Reshaping a nanobody against the ATP synthase epsilon chain

The target, the ATP synthase epsilon chain of Idiomarina loihiensis: MATQTLNLDVVSAEDKLFSGVVQTVQVTGSEGELGIYPGHAPLLTKIKPGMVRYVSEAGDEELLYVAGGVLEVQPGHVIVLADVAVRGDELDLQEAEAAKKRAEEAIADSGSDVTYAEAIAELSRALAQIDIIRKLKR

The starting nanobody: QVQLVETGGGLVQAGGSLRLSCATSGFTLEYAIMGWYRQAPGKERELVASIILDRLTYYADSVKGRFTISRDNAKNTISLEMNSLKPDDTAVYYCNIYDILTNIYLNWGQGTQVTVSS

Folding the sequences together gives this model.
């Protein structure tokens, strides 16, 4: 039995974090999680800061954090063009926790220069990183 | 399909009080933001108050000190206590819940009308 696969490239301005054959790709879209399987219809869309998950040809699950970007889906080929991309095991829990705390303080401070929308966006980015770190420790 | 049901609206004199309530059907979100919004005729829907991650509260400047948002986890409800009501508070009030990580929102309900007369 042949497993259907996709070619995946995850590229940032500094690096090509991954290029290879995968079984599936999942990304955080603007309205929820997007799962891309072989045969998926063409798609070009913005992605939110969050997790990129792929299953390697061997069946291993890999997690990346991307700080937003663009997802391009073509028959048999998926490209994640990220502003910043980091492997999940390279994320810094202390930095993510500090960012979360700063965002929470901004929400609580009525005199803050940071708007509610900005604070929520910061909180979302920090929580996404913390969530990835938690998933890797399991 | 999960729906949000807002209750507690009505007609009230300026300076009066109302308590709005929003029931959900057993919905639990680890990264939830739960909020009350309002929309006056001809205006955009605006955030009034929110509970973030079941810990932090936020209030719009226009209602700070007069409104209190709260949650009852046992009953899966969120409430908005509105005191010292003003004619400018007249609007349809809506609740909503969304997941900050996945950006998944519940569909907006019909809302509940609050009318504050002078």
């Amino acid at each position: 039995m042949a497993t259907q696969t996709l070619n995946l490239d995850v590229v940032s301005a500094e690096d090509k974090l991954f290029s290879g054959v995968v079984q599936t790709v999942q990304v955080t879209g603007s309205e929820g999680e997007l799962g891309i399987y072989p045969g998926h219809a063409p798609l070009l869309t913005k992605i939110k800061p969050g997790m990129v998950r792929y299953v390697s040809e061997a069946g291993d699950e890999e997690l990346l954090y991307v700080a937003g970007g663009v997802l391009e889906v073509q028959p048999g080929h998926v490209i994640v063009l990220a502003d910043v991309a980091v492997r999940g095991d390279e994320l810094d829990l202390q930095e993510a926790e500090a960012a979360k705390k700063r965002a929470e303080e901004a929400i609580a401070d009525s005199g803050s220069d940071v708007t509610y929308a900005e604070a929520i966006a910061e909180l979302s980015r920090a929580l996404a990183q913390i969530d990835i770190i938690r998933k890797l420790k399991r | 399909q999960v729906q949000l049901v807002e209750t507690g609206g009505g007609l009230v004199q300026a300076g009066g009080s109302l308590r709005l309530s929003c029931a959900t059907s057993g919905f639990t979100l680890e990264y939830a933001i739960m909020g009350w919004y309002r929309q006056a005729p001809g205006k955009e829907r605006e955030l009034v108050a929110s509970i973030i991650l079941d810990r932090l509260t936020y209030y719009a400047d226009s209602v700070k000190g007069r409104f209190t948002i709260s949650r009852d986890n046992a009953k899966n409800t969120i409430s908005l206590e509105m005191n010292s009501l003003k004619p400018d508070d007249t609007a349809v009030y809506y609740c909503n819940i969304y997941d900050i990580l996945t950006n998944i929102y519940l569909n907006w309900g019909q809302g509940t009308q609050v009318t504050v007369s002078s």

Residues are numbered sequentially along each chain, not by an antibody scheme. The site was mainly helical, with the target's hydrophobic Tyr116, Ile120, Leu123 and Leu127 flanked by its charged Glu104, Asp131 and Arg134. The binder's CDR2 lay toward the Glu104 end and CDR1 toward Arg134, while CDR3 crossed the target's Ser124 and reached Lys48 on a strand. Nothing was measured in a laboratory: every structure and outcome came from computational prediction.

1. The first variant combined Tyr31→Lys and Ser50→Arg, and badly underperformed the starting design in silico. Binder Tyr31 had rested on target Leu127 and hydrogen-bonded to Arg134, while Ser50 had bonded to target Tyr116. No reliable pose emerged, so charge repulsion from Lys31 and crowding by Arg50 remained only possible explanations.

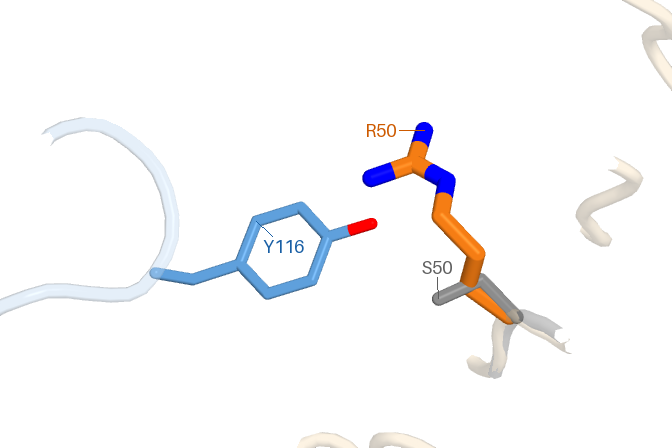
Ser50→Arg overlaid on the earlier pose near target Tyr116, with the old side chain gray, the new one orange and target residues blue. The close-ups each come from a single predicted structure, whose polar contacts are dashed; the text follows the consensus of the predictions, so the two can differ.

2. Ile52→Val made little predicted difference and was not kept. The smaller side chain still met target Ile120 and also touched Ile107 and Tyr116, but binder Leu53 lost target Leu127. Gains and losses may have cancelled.

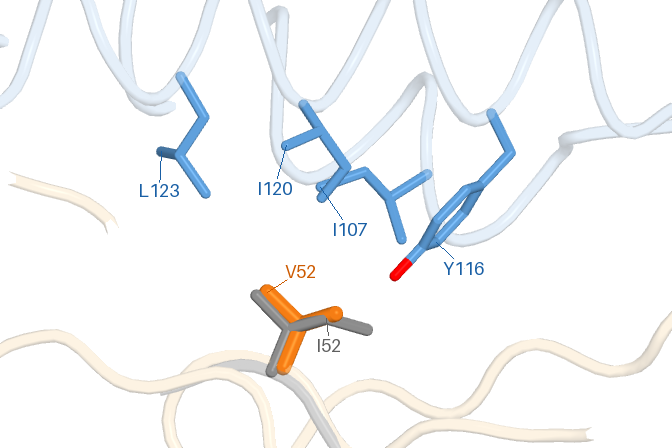
Ile52→Val among target Ile107, Tyr116, Ile120 and Leu123.

3. Together, Tyr31→Asn and Asn103→Arg were expected to hurt severely. Asn31 kept no lasting hold on target Leu127 or Arg134. Arg103 formed hydrogen bonds to target Ser124 and the Pro49 backbone, but brought positive charge close to Lys48. Either swap could have been responsible.

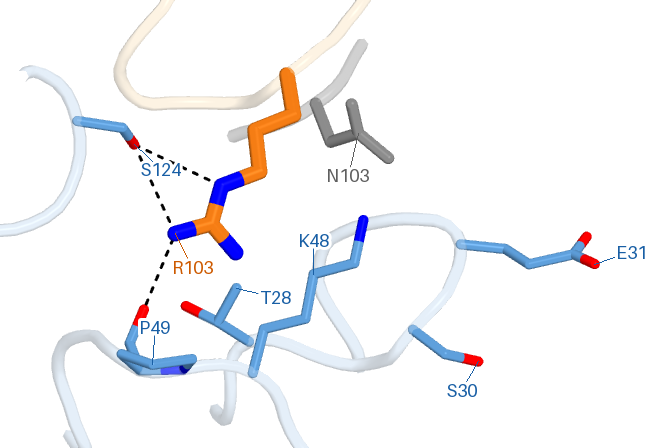
Asn103→Arg near target Lys48, Pro49 and Ser124.

4. A variant with Ile33→Phe and Leu53→Phe underperformed by a wide margin in silico. Binder Ile33 had covered target Ile120, and Leu53 had covered Leu123 and Leu127. The rings may have been too bulky there, but without a trustworthy pose this could not be checked.

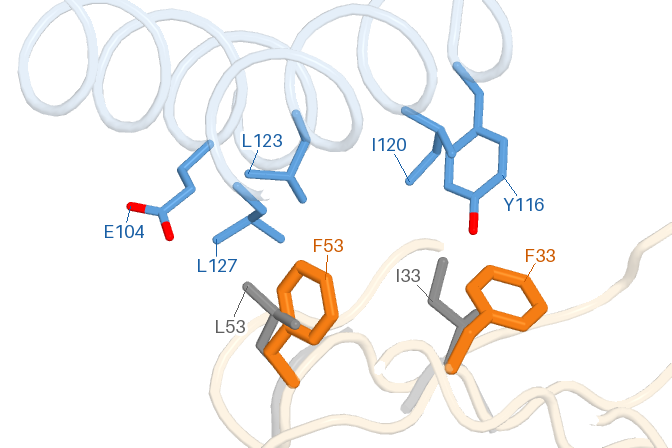
Ile33→Phe and Leu53→Phe overlaid on the earlier pose, by target Ile120, Leu123 and Leu127.

5. Pairing Ile100→Leu with Leu101→Ser was expected to hurt. Leu100 retained most of the isoleucine's contacts, though not target Ile120. The small, polar Ser101 gave up the leucine's packing against target Leu127, Ala128 and Asp131.

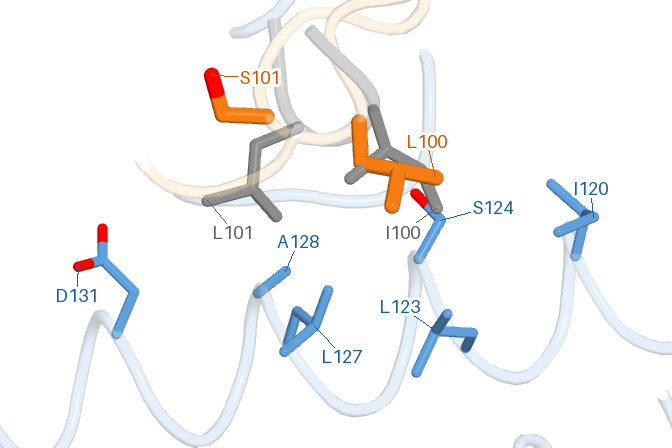
Ile100→Leu and Leu101→Ser along target Ser124, Leu127, Ala128 and Asp131.

6. Ile100→Leu alone outperformed the starting design in silico and became the current lead, which pointed to Ser101 as the previous variant's problem. Leu100 kept the backbone hydrogen bond to target Ser124 and packed on Ser124 and Leu127, but left Ile120 and Leu123. The benefit may have been indirect, since binder Ile52 gained target Ile107 and binder Ile104 gained target Gly32.

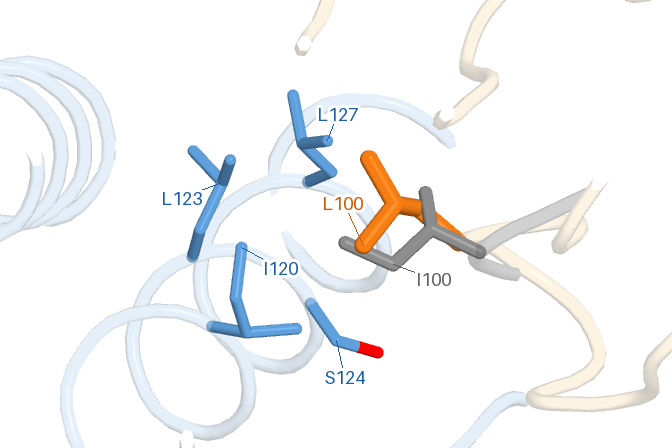
Ile100→Leu beside target Ile120, Leu123, Ser124 and Leu127.

7. Thr102→Leu with Ile104→Leu was expected to help, and both swaps joined the current lead. Binder Thr102 had only grazed the target, whereas Leu102 settled against target Glu33. Leu104 kept target Glu31 but lost Gly32. Fuller packing at 102 was a plausible reason, although neither swap was tried alone.

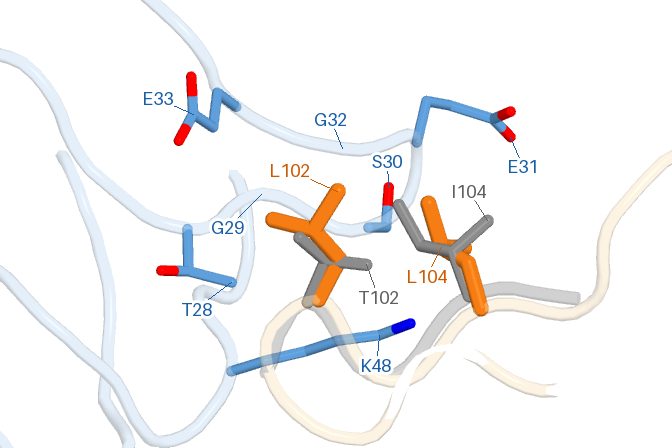
Thr102→Leu and Ile104→Leu near target Glu31, Gly32, Glu33 and Lys48.

8. With Arg55→Tyr, the variant roughly matched the current lead in silico and was set aside. The arginine's salt bridge to target Glu104 gave way to a hydrogen bond and packing with the same residue, suggesting that a positive charge was not required.

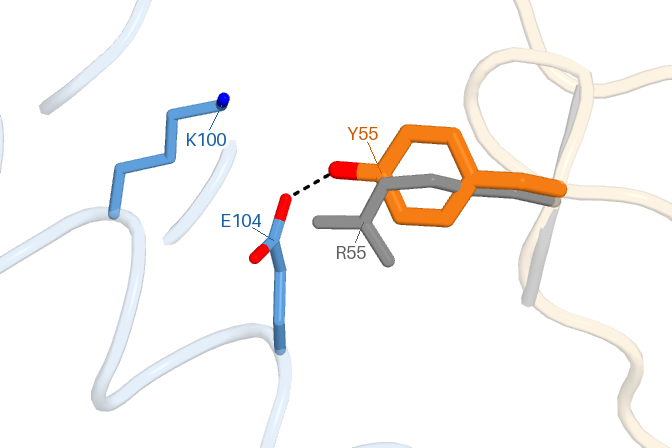
Arg55→Tyr near target Lys100 and Glu104.

9. Leu101→Ile was expected neither to help nor to hurt, so leucine stayed. Isoleucine lost target Ala128 but held Leu127 and Asp131. Unlike serine, it apparently supplied enough hydrophobic bulk.

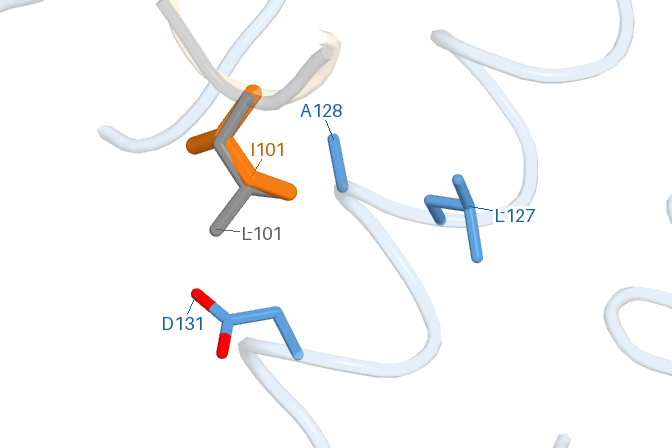
Leu101→Ile against target Leu127, Ala128 and Asp131.

10. Arg55→Ser also left the prediction essentially unchanged and was not adopted. Serine lost the salt bridge to target Glu104 and made no stable contact in its place. That bridge probably contributed little, as is common when water competes for charged groups.

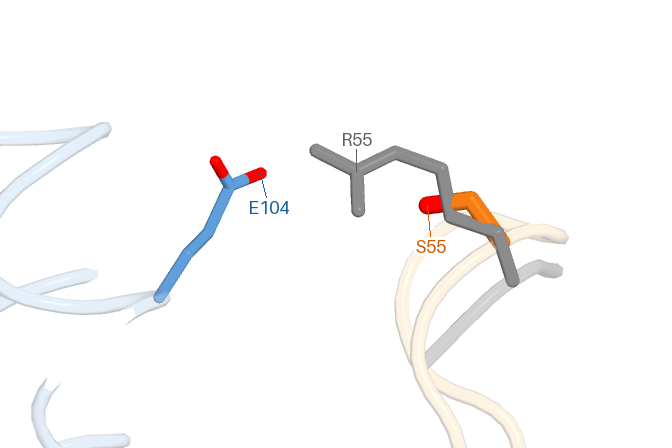
Arg55→Ser near target Glu104.

11. Ser50→Gly plus Leu100→Glu heavily underperformed the current lead in silico. No dependable pose was found. Glycine removed the hydroxyl that had bonded to target Tyr116, and glutamate put a charge where leucine had met target Leu127. Both were plausible costs, but they could not be separated.

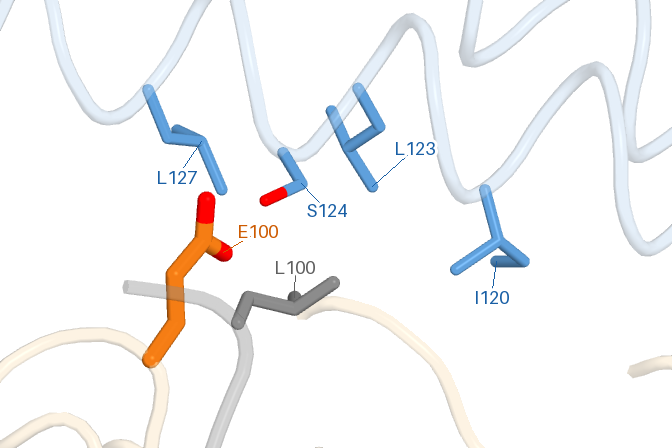
Leu100→Glu overlaid on the earlier pose, by target Ile120, Leu123, Ser124 and Leu127.

12. Tyr58→Gly was expected to hurt greatly. The tyrosine had packed against target Tyr116 and hydrogen-bonded to Asp113 and the Ser112 backbone, while glycine merely brushed target Ala108. Binder Ser50 also lost its bond to target Tyr116, so the ring may have supported neighbouring contacts as well as its own.

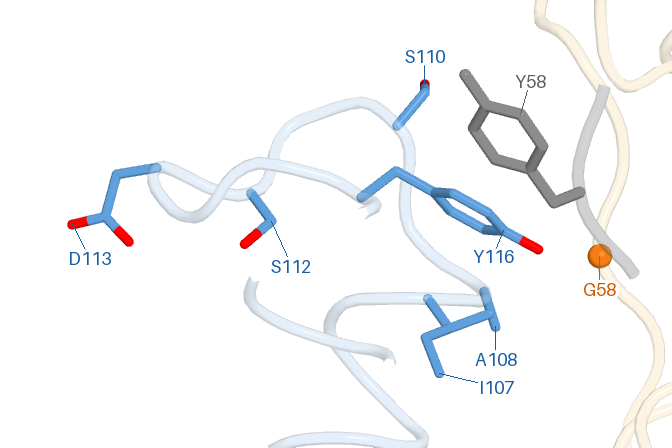
Tyr58→Gly near target Ala108, Ser112, Asp113 and Tyr116.

13. The variant carrying Tyr58→Leu and Leu104→Phe underperformed sharply in silico. Leu58 touched target Ile107 and Tyr116 but lacked the tyrosine's hydrogen bonds, and binder Leu47 and Ser50 both lost target Tyr116. Phe104 kept target Glu31 and added Gly32. The resemblance to the glycine variant implicated position 58, without clearing Phe104.

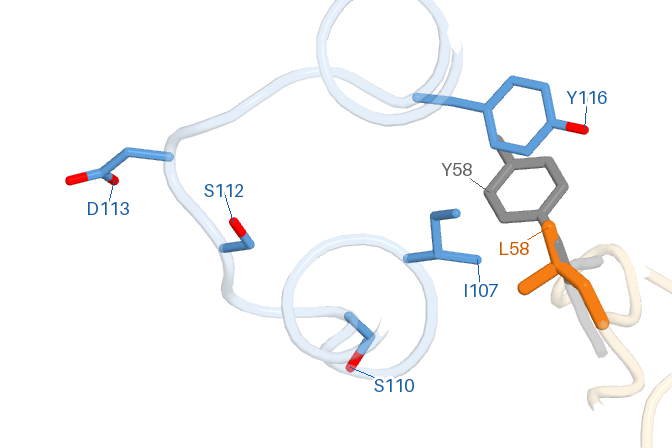
Tyr58→Leu near target Ile107, Ser112, Asp113 and Tyr116.

14. Tyr31→Trp performed about as well as the current lead in silico and was not carried forward. Tryptophan spread across target Leu127, Ile130, Asp131 and Arg134 but gave up the hydrogen bond to Arg134. Broader packing seemingly offset that loss.

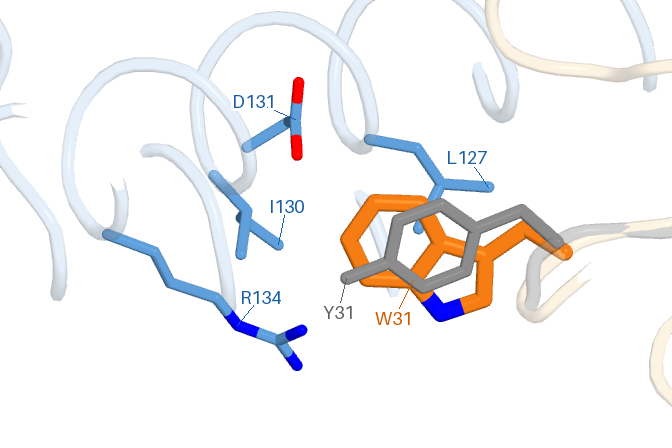
Tyr31→Trp over target Leu127, Ile130, Asp131 and Arg134.

15. Leu56→Arg was expected to hurt. Arginine packed on target Glu104, as leucine had, and reached Ala108, but formed no salt bridge. It may have paid for shedding water without gaining a charge partner, though the contacts did not settle the cause.

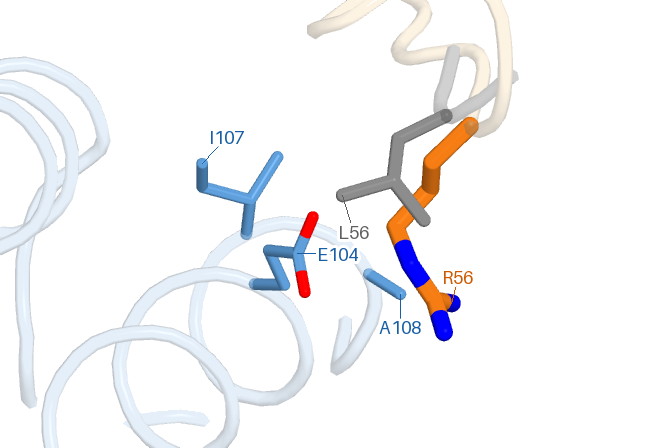
Leu56→Arg by target Glu104, Ile107 and Ala108.

16. Asn103→Gln outperformed the current lead in silico and was kept. Glutamine preserved the packing and backbone hydrogen bond with target Lys48, traded a hydrogen bond to target Ser124 for packing, and bonded to the target's Pro49 backbone. Arginine had reached Pro49 too, so glutamine's merit may have been reach without positive charge.

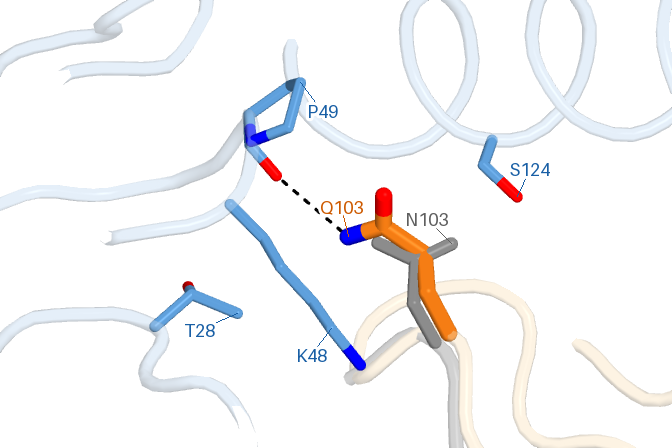
Asn103→Gln among target Lys48, Pro49 and Ser124.

The best design overall carried Ile100→Leu, Thr102→Leu, Asn103→Gln and Ile104→Leu, all in CDR3. It far outperformed the start in silico, with a confidently predicted interface.

Its sequence: QVQLVETGGGLVQAGGSLRLSCATSGFTLEYAIMGWYRQAPGKERELVASIILDRLTYYADSVKGRFTISRDNAKNTISLEMNSLKPDDTAVYYCNIYDLLLQLYLNWGQGTQVTVSS

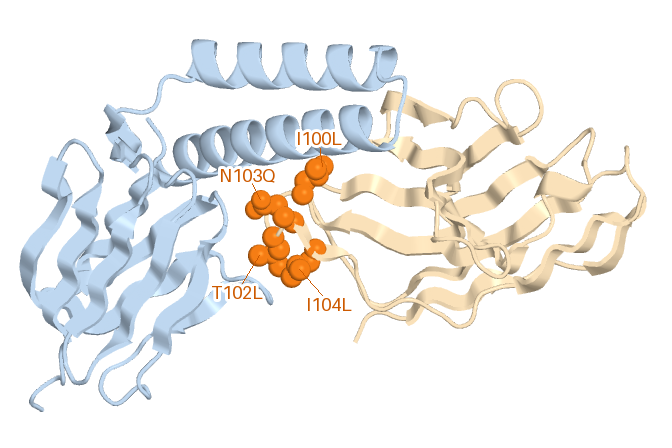
The final complex, with the target pale blue, the binder pale orange and the changed side chains as orange spheres.

The predictions favored a binder that covers the target's hydrophobic helical face with aliphatic side chains: leucine at 100 against target Ser124 and Leu127, and leucine or isoleucine at 101. At the target's Tyr116, they favored binder Tyr58, the position most clearly needed. Binder position 31 accepted tyrosine or tryptophan over target Leu127 and Arg134. Toward the target's strands, the preferred arrangement was a neutral Gln103 by Lys48 and Pro49, flanked by leucines at 102 and 104. Binder position 55 was permissive, and 52 tolerated valine.

The predictions argued against removing the binder's ring at 58, putting serine at 101 or placing arginine at 56. Lysine or asparagine at 31, replacements for Ser50, phenylalanine at 33, 53 or 104, glutamate at 100 and arginine at 103 also warrant caution, although each fared poorly only alongside another swap.